The target is a flavin-nucleotide-binding protein from Levilactobacillus.

Target sequence: MHQPQSAVTDFTQIRHFIQDGHVLNLALNNGTYPYVVPVNYGYIFDSDQTLHLYVHGAPVGQKRDLIAHDPHVAFSIVADQAFEHSANSCTYWFKSVLGTGLATLLTDRPAKELALQRLLQHEAGDQAHLDLSGKNLDHLGAIRIDVTHLTAKQHQPQS

Starting minibinder sequence: MEEVRRRIRELGEEFISNPEVRESFLGFAEDFAKDIDKKPPEEREEDIALLFGLLYSYYVEDDF

Structure prediction before any mutation:
Amino acid sequence: MHQPQSAVTDFTQIRHFIQDGHVLNLALNNGTYPYVVPVNYGYIFDSDQTLHLYVHGAPVGQKRDLIAHDPHVAFSIVADQAFEHSANSCTYWFKSVLGTGLATLLTDRPAKELALQRLLQHEAGDQAHLDLSGKNLDHLGAIRIDVTHLTAKQHQPQS
Amino acid sequence: MEEVRRRIRELGEEFISNPEVRESFLGFAEDFAKDIDKKPPEEREEDIALLFGLLYSYYVEDDF
């Protein structure tokens, strides 16, 4: 694999990889062995192109306990993954993003609402909206990951 | 109204194995079920779909 040709540094392409993914593998510090958990996510790119990821789930659990002790996380997103095999060839196709970030357990209502809406908009489109006014959000365990570094890579079929 | 609640509970029991997590989601979803029942039927399916999309997010992280 030729390193310059496989690396993706174009912001527009990286944004598309984030949009095309559905599952983020979240890696958390857990002492001897890391803890890795798949999550669905929402996202925002800030005006300075900083990536923020949003995760929701239960208000309790191991993921949340580990973040409370150490907010440093890593993640991967893979999209368009396929394997092709012929008599003389094997090839993997993929788009991938690797990153690091700082995780925050969200506790205030506006932050939880944003996290939920961004998740829905990622999966169902920018016009997706669920009216959260008046709803009890205490059962929602929302997490924001502020990405500190990311790299992207692809291998796609020619033509 | 009773149909939406039944659908939510059935999927929660199927996809969320931890009982505390399941009841947490069902408590969250109860208020939405009431509001969905107030809408015309043609407007309900999008809200139901989005609510079940949130349920699937619990499933993908469910611990074994």
């Amino acid at each position: 694999m030729h390193q310059p040709q496989s690396a993706v540094t174009d912001f527009t392409q990286i944004r598309h990889f984030i949009q095309d993914g559905h599952v983020l593998n979240l890696a958390l510090n857990n002492g001897t062995y890391p803890y890795v958990v798949p999550v669905n996510y929402g996202y925002i790119f800030d005006s300075d192109q900083t990536l923020h990821l949003y995760v929701h789930g239960a208000p309790v659990g191991q993921k949340r306990d580990l973040i409370a002790h150490d907010p440093h996380v890593a993640f991967s997103i893979v999209a368009d993954q396929a394997f092709e095999h012929s008599a003389n060839s094997c090839t993997y196709w993929f788009k991938s993003v690797l990153g690091t970030g700082l995780a925050t357990l969200l506790t205030d209502r506006p932050a939880k609402e944003l996290a939920l809406q961004r998740l829905l908009q990622h999966e169902a489109g920018d016009q997706a909206h669920l009216d959260l006014s008046g709803k009890n959000l205490d059962h929602l365990g929302a997490i924001r990951i502020d990405v500190t570094h990311l790299t992207a890579k692809q291998h796609q079929p020619q033509s | 109204m009773e149909e939406v609640r039944r659908r939510i509970r059935e999927l929660g029991e199927e996809f969320i194995s931890n009982p505390e997590v399941r009841e947490s989601f069902l408590g969250f979803a109860e208020d939405f079920a009431k509001d969905i029942d107030k809408k015309p039927p043609e407007e309900r399916e999008e809200d139901i779909a989005l609510l079940f999309g949130l349920l699937y997010s619990y499933y993908v992280e469910d611990d074994f």

Every structure and every effect on binding described here is a computed prediction, not a measurement.

## E46K + A49I

Does E46K + A49I in the binder improve recognition of the target? No, predicted recognition is about the same. These swaps reverse a charge and add bulk on helix 3, but neither design can be placed reliably on the target. The starting design remains the template, the best design so far and the basis for the next mutant.

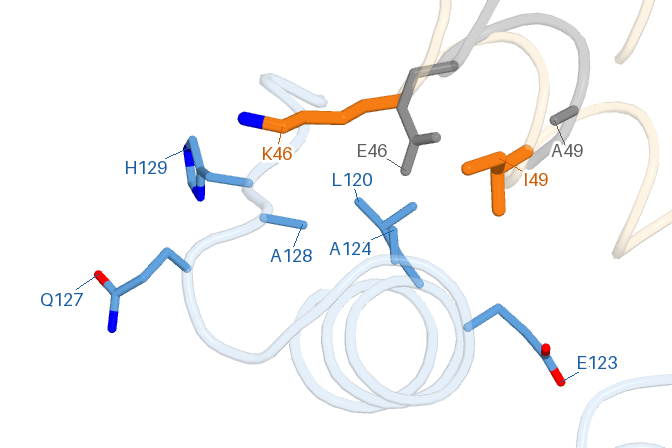
E46K + A49I near target L120, E123, A124 and Q127, with old side chains gray, new ones orange and target residues blue. In every panel, a dashed line is a polar contact in that particular model; a bond that most other predictions lack is treated as absent in the text.

## F32S + Y58R

Should we expect F32S + Y58R to boost binding? No, expect a decline. Helices 2 and 3 each lose an aromatic ring to a polar side chain. With the binder's placement still uncertain, contacts cannot tell us why this hurts.

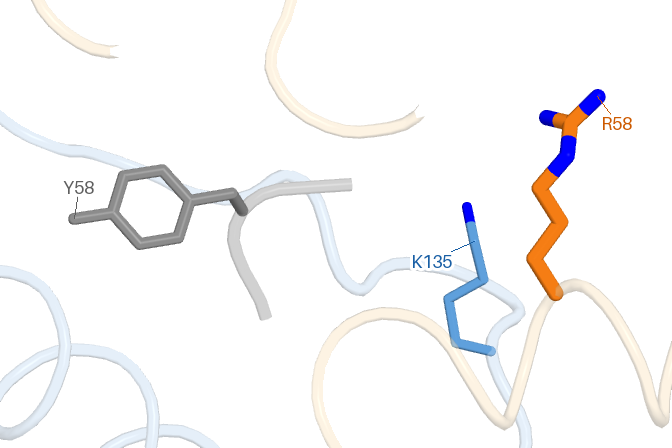
Y58R near target K135, with the old binder overlaid on the new pose.

## E46K + G53V + E61G

What would you expect E46K + G53V + E61G to do to binding strength? Probably strengthen it, the prediction says, and this mutant becomes the template. A credible pose now appears. On helix 3, V53 rests against target L120 and E123, while K46 grazes target Q127. In the binder's tail loop, the G61 backbone hydrogen-bonds to target K63. Valine offers a nonpolar surface that glycine lacks, which may help, but no swap can be credited alone.

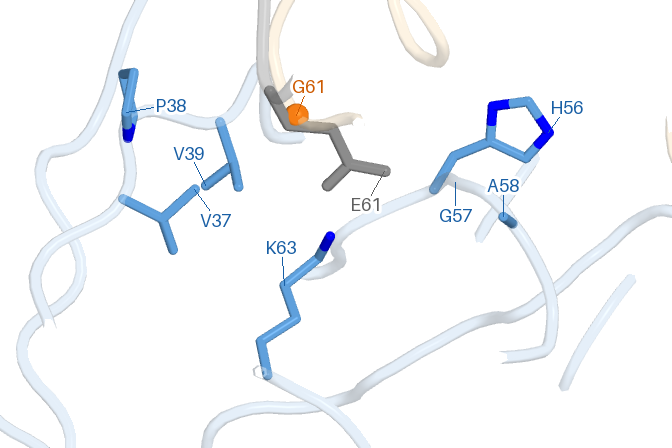
E61G near target V37, P38, V39 and K63.

## F64R

Does F64R confer better recognition? Yes, predicted recognition improves, and the swap joins the template. At the binder's tip, F64 has no stable partner, whereas R64 hydrogen-bonds to target Y35. That bond uses the binder's backbone, so the side chain's role is unclear; arginine may simply suit an exposed end better.

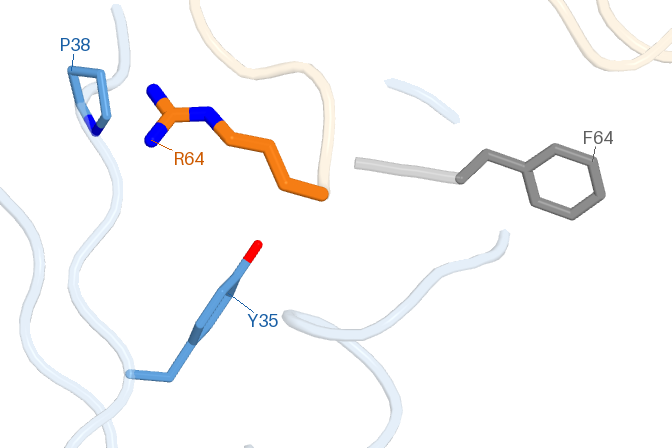
F64R near target Y35 and P38, with the old binder overlaid on the new pose.

## V21L + F32K

Is V21L + F32K likely to boost binding? No, a decline is predicted. On helix 2, L21 keeps valine's contact with target P59 and also reaches A58 and H139. But K32 trades the ring's packing against target L130 and K135 for a hydrogen bond to the D131 backbone. Binder F28 also leaves target L137. The lost nonpolar packing may outweigh the gains.

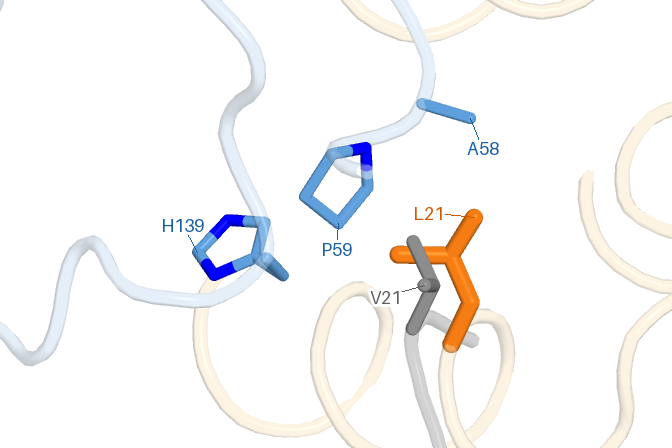
V21L beside target A58, P59 and H139.

## V21W + S57L

What, if anything, should V21W + S57L do to binding? Probably weaken it greatly, as the modelled complex loses any dependable arrangement. In the template, V21 lies against target P59 and S57, on helix 3, against target H56. Both replacements are much larger, so crowding is a plausible cause.

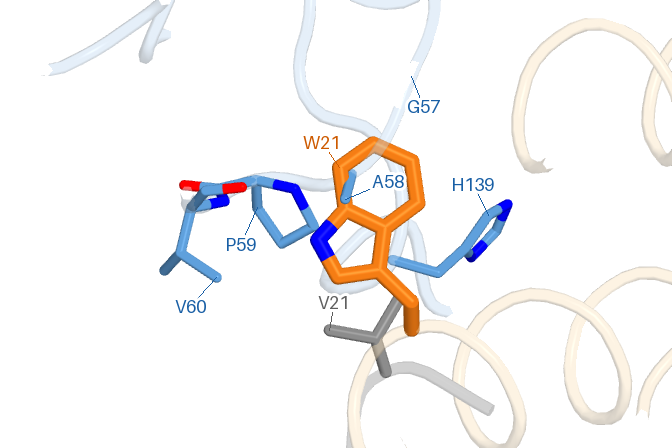
V21W overlaid on the template's pose, near target A58, P59, V60 and H139.

## Y58F + V60L

Does Y58F + V60L improve recognition? Yes, in the prediction, and both swaps enter the template. Lacking the hydroxyl, F58 on helix 3 gives up a hydrogen bond to the target's H139 backbone but still covers H56, G57 and A58. In the tail, L60 keeps target V39 and N40 and releases P38.

Binder V53 and S57 gain hydrogen bonds to target N40, while binder D63 loses its bonds to target Y35 and K63. Perhaps helix 3 settles more favorably against the target.

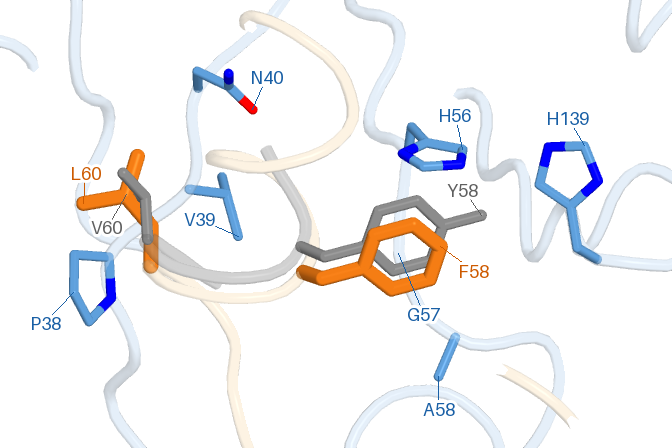
Y58F + V60L with target V39, N40, H56, G57, A58 and H139.

## S24A + F32Q + A49I

Should we expect a boost from S24A + F32Q + A49I? No, expect binding to decline. A24 on helix 2 packs more closely than serine against target H139, and I49 reaches target A124 where alanine only skims L120. However, Q32 abandons target L130 and merely brushes D131, L132 and K135. A polar amide is probably a poor substitute for a ring beside leucine.

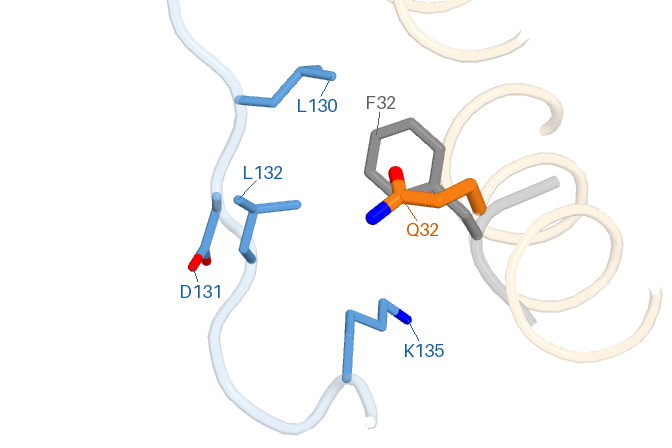
F32Q near target L130, D131, L132 and K135.

## F25R + K46E + F58W

How would you expect F25R + K46E + F58W to affect binding? It is predicted to weaken it sharply. R25 on helix 2 loses the ring's contact with target H139. E46 loses lysine's packing and hydrogen bond at target A124. W58 hydrogen-bonds to target H56 but no longer covers G57 and A58, suggesting that the larger ring fits poorly. Any of these losses could contribute.

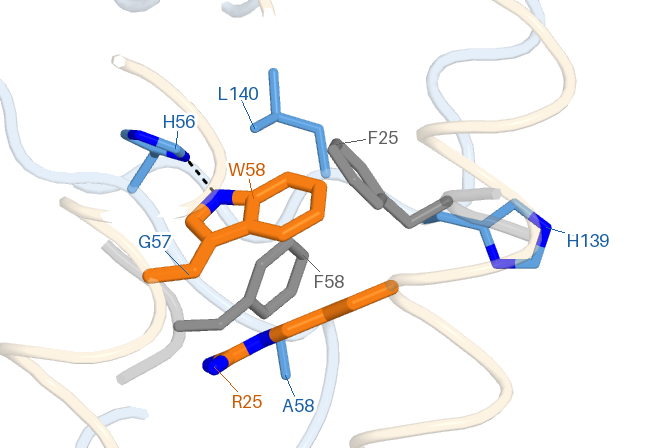
F58W and F25R near target H56, G57, A58 and H139.

## F32Q + Y56R

Does F32Q + Y56R confer improved recognition? No, predicted recognition worsens. On helix 3, Y56 only grazes target N40, while R56 forms a salt bridge with target E123. Q32 still touches target L130 this time, but binder F25, F28 and K46 lose packing against target H139, L137 and A124, respectively. The new charge pair apparently cannot make up for the other changes.

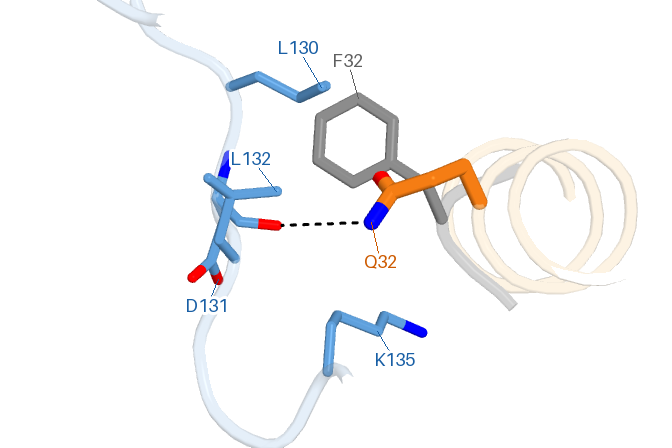
F32Q beside target L130, D131, L132 and K135.

## L54D + F58G

Should L54D + F58G boost binding? No, expect a steep decline, with no trustworthy pose left. In the template, L54 on helix 3 nestles against target H56 and L116, and F58 covers target H56, G57 and A58. Aspartate would bury a charge beside leucine, while glycine removes the ring and may loosen the helix. Together they probably dismantle a central nonpolar patch.

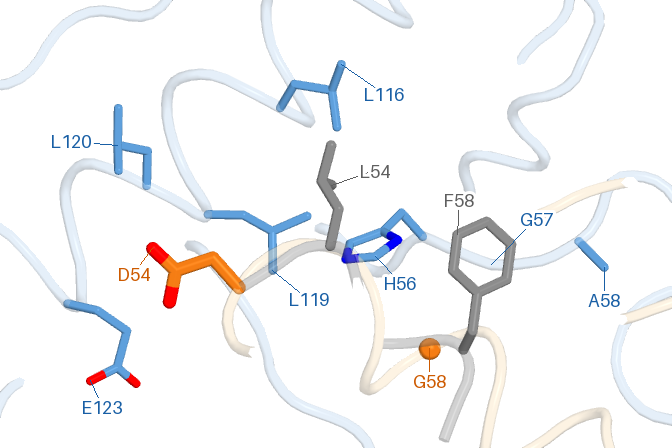
L54D + F58G with target H56, G57, A58, L116 and L120.

## F28T + F58I + L60M

What would F28T + F58I + L60M do to binding strength? Probably weaken it a great deal, according to the prediction. I58 retains the ring's partners, and M60 adds target V23 and P38 to those of leucine. The conspicuous loss is on helix 2: F28 spans target L132, K135, L137 and H139, whereas T28 scarcely reaches target N136, H139 and L140. That makes F28T the leading suspect, though it is not tested alone.

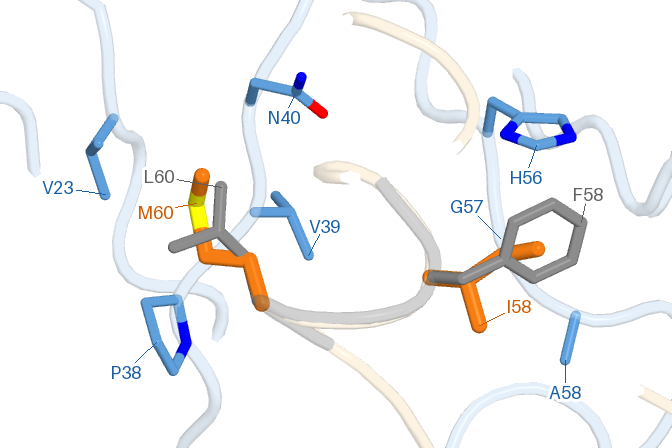
L60M and F58I near target V23, P38, V39, N40 and H56.

## D35S + L54Q + R64G

Does D35S + L54Q + R64G improve recognition? No, modelled recognition is far worse. On helix 2, the salt bridge from D35 to target K135 becomes a simple hydrogen bond. Q54 loses target H56 and sets a polar group beside L116. G64 leaves target P38, which arginine touches in the template. Weaker charge pairing, poorer burial and a looser tail may all play a part.

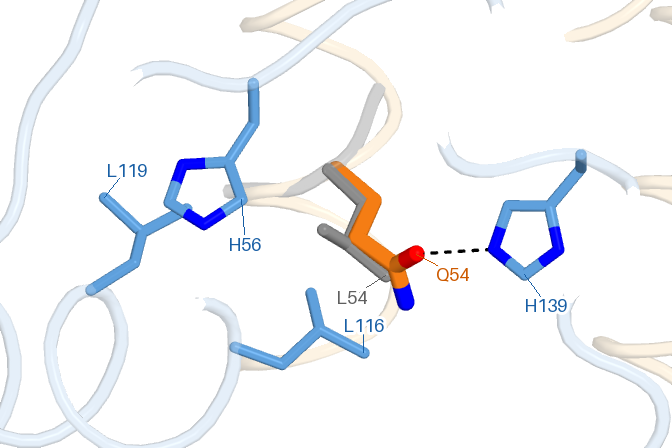
L54Q near target H56, L116, L119 and H139.

## S24A + G27A

Can we expect S24A + G27A to boost binding? Yes, a boost is predicted, and both swaps join the template. Where serine skims target H139, A24 sits against target A58 and P59. A27 takes up target H139, whereas glycine has no lasting contact. Nearby, binder F25 releases that histidine, and binder F28 exchanges target L132 for L116 and L140.

Alanine favors helices and offers a compact nonpolar surface, which may seat helix 2 better. S24A also appears in an earlier losing mutant, so its own contribution is uncertain.

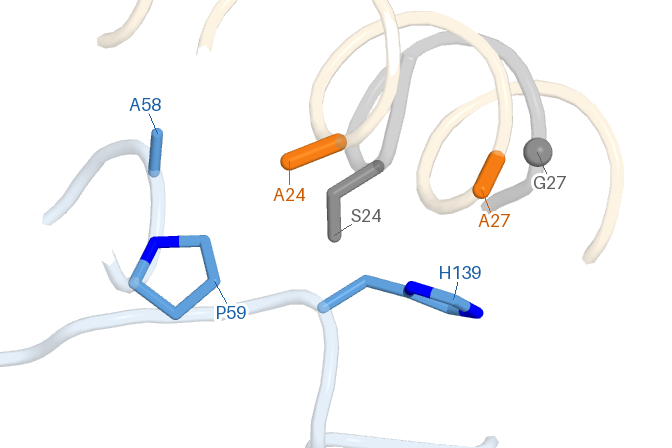
S24A + G27A near target A58, P59 and H139, with the old binder overlaid on the new pose.

## L50I + S57L + D63Y

What do you expect L50I + S57L + D63Y to do to binding? The prediction is that it weakens it greatly. I50 on helix 3 keeps target L120 and L130 and adds A128, but L57 cannot form serine's hydrogen bonds to target N40 and H56. In this template, D63 again bonds to target Y35 and forms a salt bridge with K63; Y63 finds no steady partner. The whole binder shifts, plausibly because these polar anchors are gone.

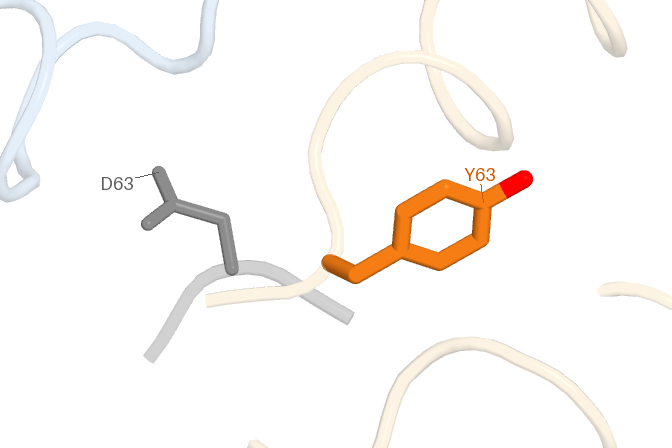
D63Y, with the old binder overlaid on the new pose and no target residue near enough to draw.

## E20N + L54I + F58Y

Does E20N + L54I + F58Y confer better recognition? No, predicted recognition is much worse. N20 on helix 2 loses a faint contact with target V60. I54 touches target H56 and L116 but loses L120 and the hydrogen bond to H56. Y58 regains its bond to the target's H139 backbone but leaves L140, and binder A24 and A27 lose their contacts. The hydroxyl may displace helix 2, or isoleucine's branching may fit poorly.

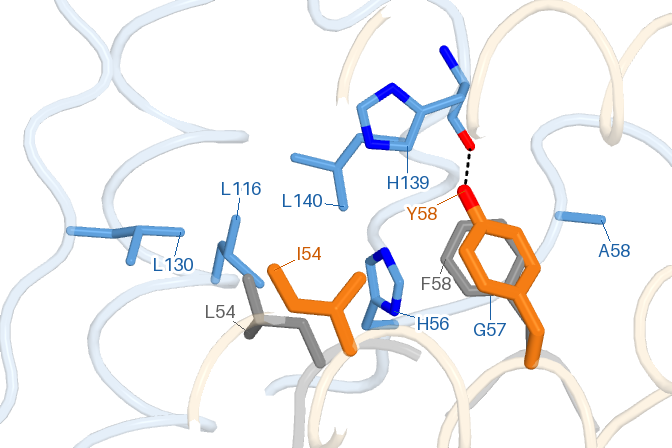
F58Y and L54I near target H56, A58, L116, H139 and L140.

## What the target wants

The best design carries S24A + G27A + E46K + G53V + Y58F + V60L + E61G + F64R. It is predicted to bind far better than the start, with a confidently modelled interface.

Final sequence: MEEVRRRIRELGEEFISNPEVREAFLAFAEDFAKDIDKKPPEEREKDIALLFVLLYSFYLGDDR

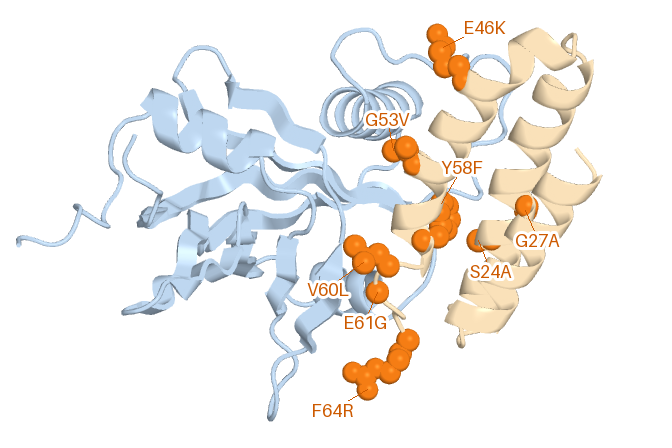
The final complex, with the target pale blue, the binder pale orange and side chains that differ from the start as orange spheres.

The predictions favor a nonpolar face built from binder helices 2 and 3. Phenylalanines suit positions 28, 32 and 58, meeting target L116, L130, L132, L140 and the G57–A58 stretch. Binder L50, V53 and L54 gather around target L120. Compact side chains suit binder positions 21, 24 and 27 beside target A58, P59 and H139, and binder L60 covers the patch around target V39.

Around that face, they favor specific polar partners: binder S57 with target N40 and H56, binder D35 with target K135, and binder D63 with target Y35 and K63. Arginine is preferred to phenylalanine at binder position 64, the only swap tested alone; the other preferences are inferred from combinations and contacts.

The predictions disfavor polar replacements at binder positions 28, 32 and 54, extra bulk at 21 and 57, and departures from phenylalanine at 58. They also caution against buying a new hydrogen bond or salt bridge at the cost of established packing.